# Binding NADH-quinone oxidoreductase subunit C

The target is a bacterial NADH-quinone oxidoreductase subunit C, part of respiratory complex I. Its site consists mostly of loops rich in hydrophobic residues, along with a short stretch of strand and a few helical positions.

Target sequence: MEAKEIFKKLQDQFGEAVQELNDEVMQPYIKIAPDKTNEIAQFLRDEEDLQFDYLMCLSGLDLGENLGVVYHLYSMKLKHKIVLKTEVSKEKPDVHTVANIWRTADWHEREAYDLLGINFVNHPDLRRILLPDDWEGHPLRKDYKPQKSWHGIPVTLDSEEEENDAVEQ

Starting minibinder, 85 residues: EKIFVYLLDEKGSIKGLLKKSERIANKMLEKYGDPDEEDVQITIIVRVKDDDDDDDDVFLVVVFRADLKKGRKLRREYPRLYINQ

Predicted starting complex, target first:
């Protein structure tokens, strides 16, 4: 099933929550409302002609004004794929979890929360996974300023130290 | 034990940045690693600079692990690349 057909099927089922199809790029994508991700994901997994049972990738993004989540979906049986995207404000970065739909989303959502500060509503155990619980900020945000040290160990290194370590010649 | 390093405005190929990350991870392990620790995790976050503009921010996250108590060498986990588009 092609992206245009998937978009129409989603639009028929979910109306305004299915916001946009972009098929003018290498990987066509469907933009969806962040508070309908769970329902849309469940439909994509369970519908007989969709059967998206495999989440290939879930990534958080900083788009400048907004944060985003990108989902790369595949059907092992039907051999088709689709990309979903959703956008949220940095002030209320709430995206409904899909961890109950695809088990691998649990860990990837924690990664996006940890690094970008996206809040996955109804996630069963949303907490940092790469950085410690007492880490300040979300390092993949464009406006992130790293702290100089964490528990007495340098986080940022001066430019002279980095250049000496990178000498190849 | 956990060690974190953030490298700002880096340039180079992914292969070159992985090599630099490993050198830095080894130095941090030597200087700050607890010799009695069974699981030392070193996370290197690399922001790759685009000289023309910032529309395509690229981050490389590399995690290294060592078991200093058993004298095991630094092992790299599969690196993660984040492209902001």
């Amino acid at each position: 099933m092609e992206a245009k057909e998937i978009f129409k099927k989603l639009q028929d089922q979910f109306g305004e929550a299915v916001q946009e199809l972009n098929d003018e790029v290498m990987q066509p994508y469907i933009k969806i409302a962040p508070d309908k991700t769970n329902e849309i994901a469940q439909f994509l997994r369970d519908e007989e002609d969709l059967q998206f049972d495999y989440l290939m990738c879930l990534s958080g993004l900083d788009l400048g004004e907004n944060l985003g989540v990108v989902y790369h979906l595949y059907s092992m049986k039907l051999k088709h794929k689709i990309v979903l995207k959703t956008e949220v404000s940095k002030e209320k970065p709430d995206v409904h979890t899909v961890a109950n739909i695809w088990r691998t989303a649990d860990w990837h959502e924690r990664e996006a929360y940890d690094l970008l500060g996206i809040n996955f509503v109804n996630h069963p155990d949303l907490r940092r996974i790469l950085l410690p619980d007492d880490w300040e900020g979300h390092p993949l945000r464009k406006d992130y300023k790293p702290q100089k040290s964490w528990h007495g160990i340098p986080v940022t290194l001066d430019s002279e130290e980095e250049e000496n370590d990178a000498v190849e010649q | 034990e956990k060690i974190f390093v953030y490298l700002l405005d880096e340039k180079g190929s992914i292969k070159g940045l992985l090599k630099k990350s490993e050198r830095i991870a080894n130095k941090m392990l030597e200087k700050y690693g607890d010799p009695d620790e069974e699981d030392v995790q070193i996370t290197i976050i690399v922001r790759v600079k685009d000289d023309d503009d910032d529309d395509d921010d690229v981050f490389l996250v590399v995690v290294f692990r060592a078991d200093l108590k058993k004298g095991r060498k630094l092992r790299r986990e599969y690196p993660r690349l984040y492209i902001n588009q």

Every structure here, and every gain, loss or tie in binding, is computed rather than measured. Each variant is made from the incumbent, the best design so far, and compared with it. Residues belong to the binder unless marked as the target's.

## Strand 4 and the target's acidic residues

If R80E+N84K were the only difference from the starting design, would predicted binding remain the same? No, it would decrease, so both edits are dropped. R80 forms a salt bridge with target E111, whereas E80 puts a like charge beside it. N84 hydrogen-bonds to the backbone of target D62, whereas K84 only grazes target L61. Either loss could explain the decline.

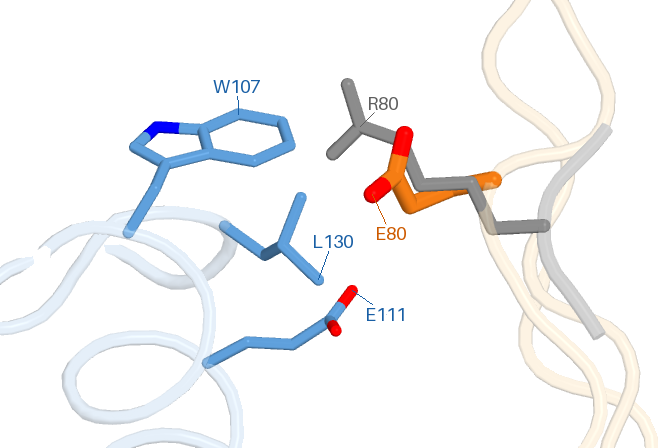
R80E near target W107, E111 and L130, with the old side chain gray, the new one orange and target residues blue. The close-ups each come from a single predicted structure, whose polar contacts are dashed; the text counts only contacts that most of the models share.

## Strand 1 and the wider sheet

Does L7I bring about stronger predicted binding than the incumbent's? Yes, and this variant becomes the incumbent. In strand 1, L7 only brushes target L157. I7 rests against target Y144, P146 and V155, and pairs backbone to backbone with that valine. The pose shifts too: I3 moves from target I153 to P132, F4 leaves target L131 and P132 for I153, and V5 reaches target L131. Beta-branched isoleucine favors strands, which may help seat this one.

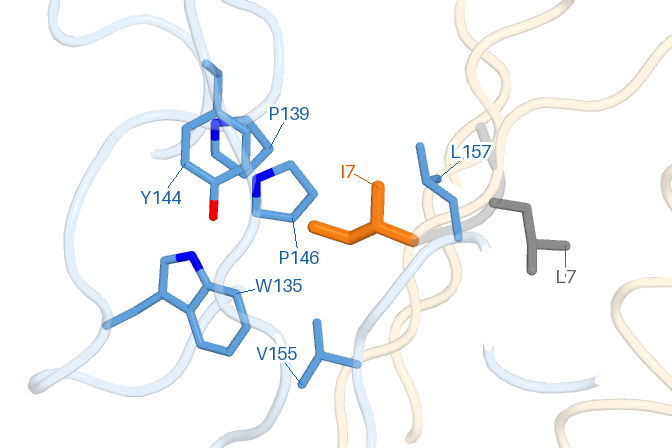
L7I among target W135, P139, Y144, P146, V155 and L157.

Does Y6R+F59Y+E77A reduce the binder's predicted affinity? No, it leaves it about as is, and the incumbent stays. R6 keeps the tyrosine's contact with target V155, adding a hydrogen bond to target P154's backbone and a salt bridge with target E160. Either ring at position 59 lies against target L140, and loop position 77 makes no lasting contact. Y78 also gains a hydrogen bond to target E111. The tie could conceal opposing effects.

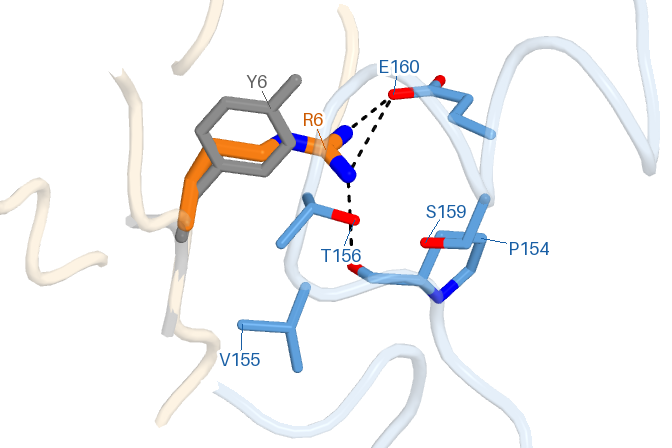
Y6R beside target P154, V155 and E160.

Could L8F+N84Q give the binder a tighter hold? No, the modelled hold stays similar, and neither edit is kept. L8 has no stable partner, and F8 only skims target T156. In strand 4, the longer Q84 preserves the hydrogen bond to target D62's backbone, adds one to target L140's and meets target L61, with no evident net benefit.

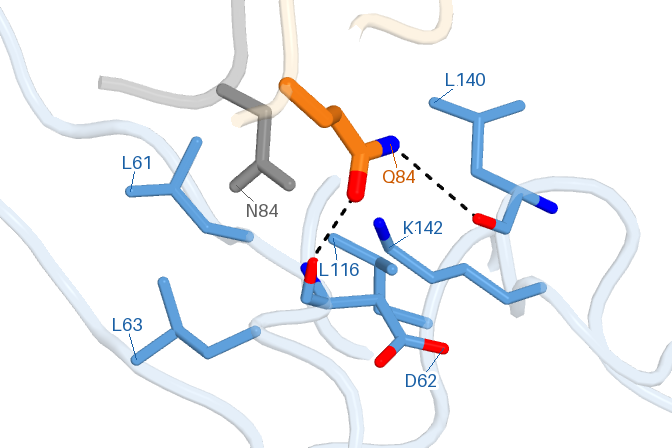
N84Q near target L61, D62 and L140.

If Y6R+Y78R were the only difference from the incumbent, would computed binding remain the same? No, it would increase, and both edits carry forward. Where Y6 simply leans on target V155, R6 also hydrogen-bonds to its backbone, touches target T156 and forms a salt bridge with target E160. K31 gains a hydrogen bond to target N164. Loop position 78 has no steady partner before or after, so the contacts point toward R6, though neither edit is isolated.

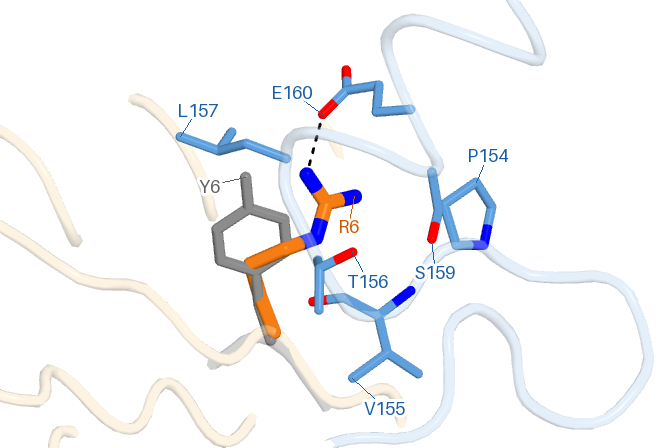
Y6R alongside target V155, T156 and E160.

## Strand 3 and the loop before it

Does D56E bring about stronger binding than the incumbent's? No, predicted binding weakens, so D56 stays. This loop aspartate lightly touches target K142, while the longer glutamate finds no lasting contact. Y82 meanwhile gains packing against target E111. These small changes do not clearly explain the loss.

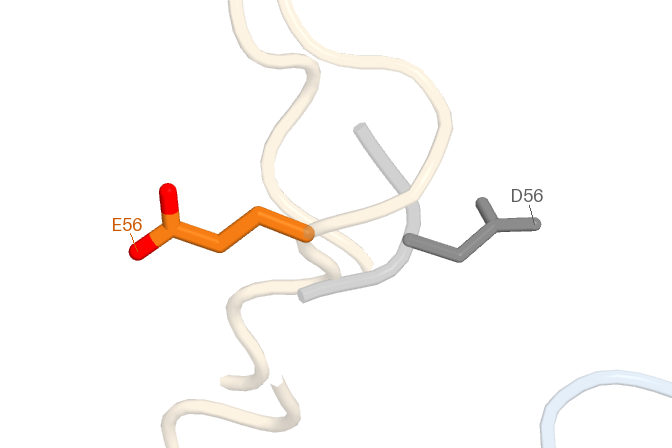
D56E, with no target residue near enough to be drawn.

Does F59Y reduce the binder's predicted affinity? Yes, sharply, and F59 is retained. Both rings sit against target L140, but the pose shifts. I3, F4 and V5 lose the contacts they gained with L7I, I3 returns to target I153, and K2 engages target L131 and P132. The added hydroxyl may be awkward in this hydrophobic spot. If so, the accompanying edits may have offset its cost in Y6R+F59Y+E77A.

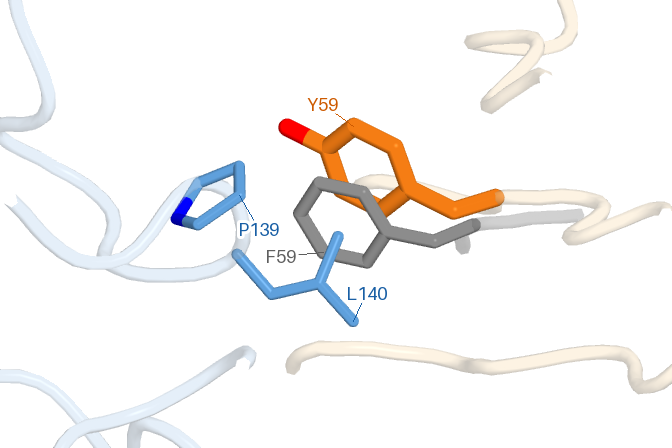
F59Y next to target P139 and L140.

## Helix 1 and strand 4

Could Y32F+R80K tighten the binder's hold? No, the computed hold is similar, and the incumbent stands. In helix 1, F32 still covers target I153 and P154 but lacks the hydroxyl that bonded to target E163. K80 keeps the salt bridge with target E111 while giving up arginine's packing there. The contacts of R6 with target T156 and K31 with target N164 also lapse. The ring at 32 and the positive charge at 80 seem to preserve what matters.

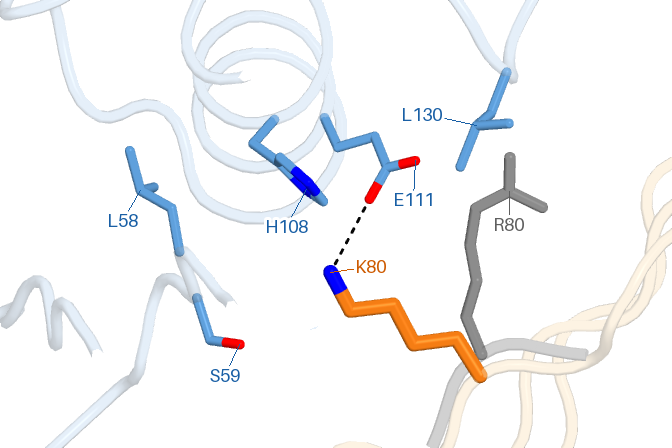
R80K near target H108, E111 and L130.

If R6S+M28Q+N84L were the only change, would predicted binding remain the same? No, it would fall, and the edits are discarded. The short S6 hardly reaches target V155, losing arginine's hydrogen bond there and its salt bridge with target E160. Helix position 28 stays at the fringe of the interface. L84 nestles against target L61 and L140, but its side chain cannot hydrogen-bond to target D62. Lost polar contacts at 6, 84 or both are plausible causes.

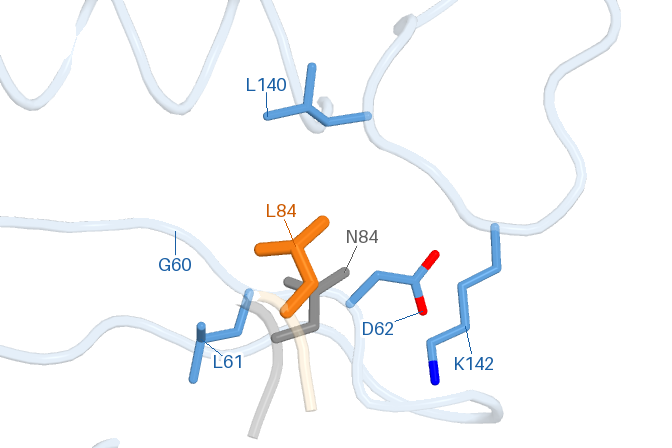
N84L beside target L61, D62 and L140.

Does N84Q alone bring about stronger binding? No, predicted binding roughly matches the incumbent's, so N84 stays. Both amides lie against target D62 and hydrogen-bond to its backbone. Glutamine also reaches target L61, which apparently adds little.

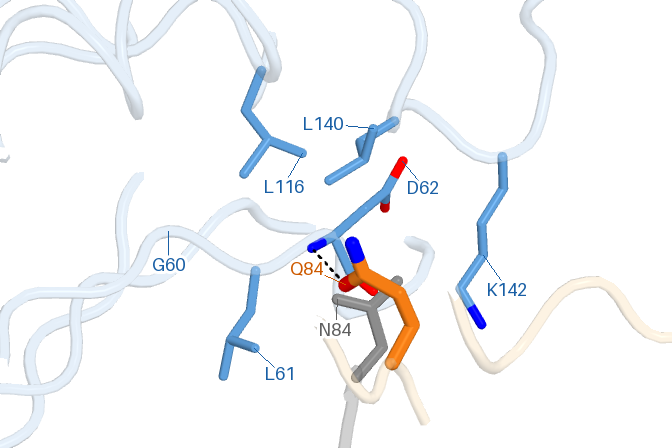
N84Q with target G60, L61, D62 and L140.

## The sheet against the target's loops

Does F4L reduce the expected affinity? No, it leaves it much the same, and the incumbent keeps F4. The ring presses on target I153, which the smaller leucine scarcely reaches. Elsewhere R6 meets target L157 and Y32 hydrogen-bonds to target E160. Either these compensate or the ring contributes little.

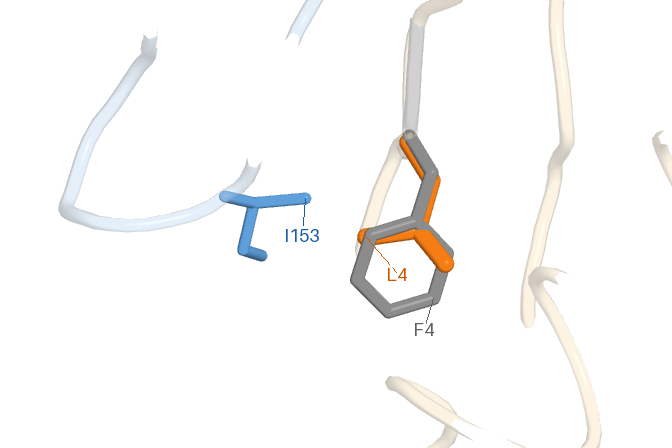
F4L beside target I153.

Could L8F+D57E+N84Q give the binder a tighter hold? Yes, the modelled hold is tighter, and all three edits enter the incumbent. F8 settles against target L157, which L8 only grazed. Q84 hydrogen-bonds to the backbone of target L140 as well as target D62. In strand 3, E57 gives up D57's salt bridge with target K142. I7 gains target W135, while R6 gains target P154 and trades packing on target T156 for a bond to its backbone. N84Q alone was neutral, as was L8F+N84Q in an earlier incumbent, so the gain may depend on D57E or on the combination.

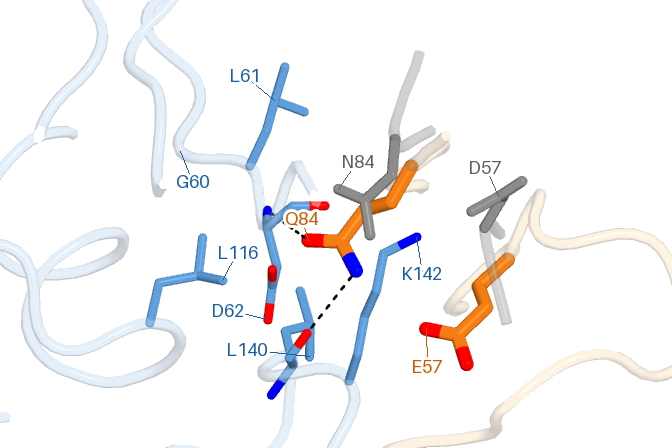
N84Q and D57E with target D62, L140 and K142.

If T43V were the only difference from the incumbent, would predicted binding remain the same? Yes, about the same, and T43 stays. In strand 2, threonine contacts target L130 and hydrogen-bonds to its backbone. Valine, similar in shape but without a hydroxyl, only brushes target L130 and L131. Q85 loses its backbone bond to target K142, while I7 gains target Y144. The threonine's bond thus appears dispensable.

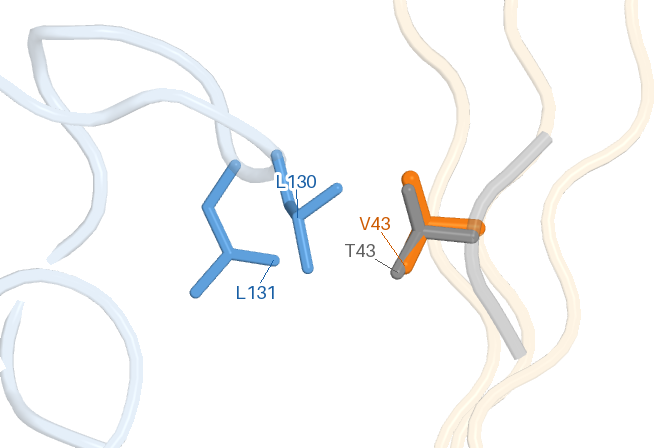
T43V near target L130 and L131.

Does R6I+Q41L bring about stronger binding? No, computed binding is comparable, and neither edit is adopted. I6 stays against target V155 but loses arginine's hydrogen bonds to the target backbone. L41 likewise replaces a bond to target L130's backbone with packing on that residue, and I7 exchanges target W135 for Y144. Hydrophobic contact may make up for the missing bonds.

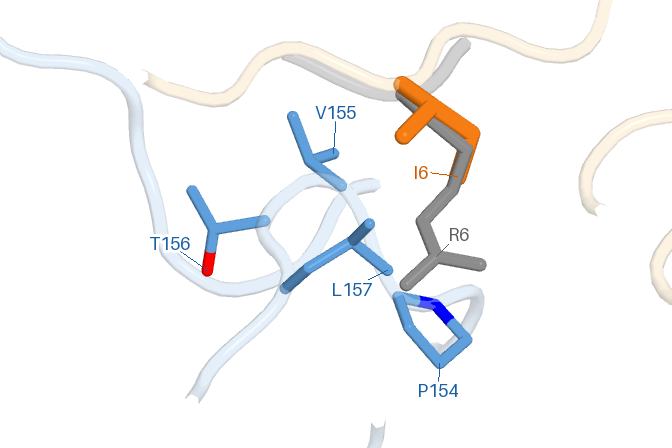
R6I alongside target P154, V155, T156 and L157.

Does R6M+E57D+F59E reduce the predicted affinity? Yes, it does, and the incumbent holds. M6 lies along target V155, T156 and L157 without arginine's hydrogen bonds, and D57 loses even the faint touch of E57 on target K142. R47 gains a bond to target Y144's backbone, while I7 loses target W135. E59 still meets target L140, but sets a charge against a hydrophobic side chain. That is a likely cost, although this variant cannot separate the three edits.

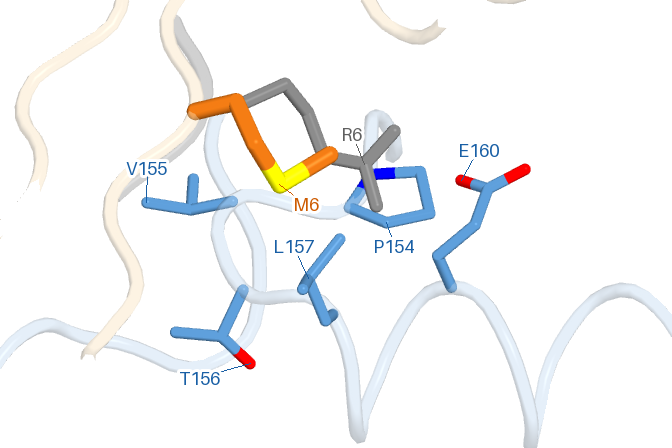
R6M near target V155, T156, L157 and E160.

## The whole interface

The best design is the variant that added L8F+D57E+N84Q. It carries Y6R+L7I+L8F+D57E+Y78R+N84Q in all and is predicted to bind far better than the start, with a confidently modelled interface.

Final sequence: EKIFVRIFDEKGSIKGLLKKSERIANKMLEKYGDPDEEDVQITIIVRVKDDDDDDDEVFLVVVFRADLKKGRKLRRERPRLYIQQ

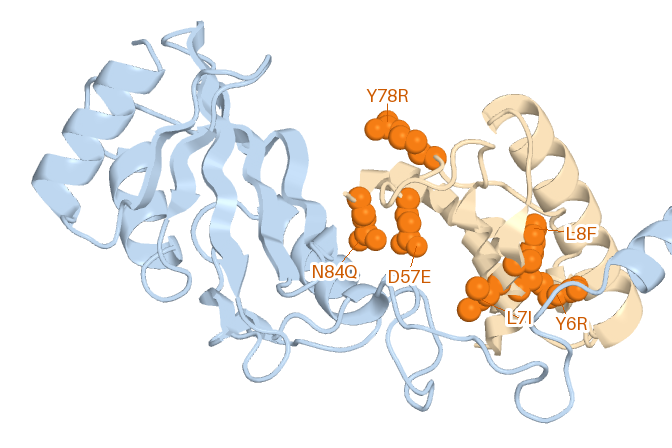
The final complex, with the target pale blue, the binder pale orange and side chains that differ from the start as orange spheres.

The predictions favor a largely hydrophobic strand 1 laid along the target's loops. Isoleucine at 7, the only edit shown to help alone, pairs with target V155's backbone and contacts target W135, P139 and P146. Around it, I3 and V5 cover target P132, F8 and I24 meet target L157, and an aromatic ring at 32 covers target I153 and P154. Arginine suits position 6, though isoleucine is tolerated alongside Q41L.

Across the sheet, the predictions favor phenylalanine at 59 against target L140, a positive charge at 80 facing target E111, and an amide at 84 for target D62's backbone. Y82, never edited, links target E111, L115 and L140. Positions 4, 41 and 43 appear more forgiving.

They disfavor tyrosine at 59 most strongly, and also glutamate at 56. On the weaker evidence of combined edits, they argue against an acid at 59 or 80, serine at 6, and lysine or leucine at 84.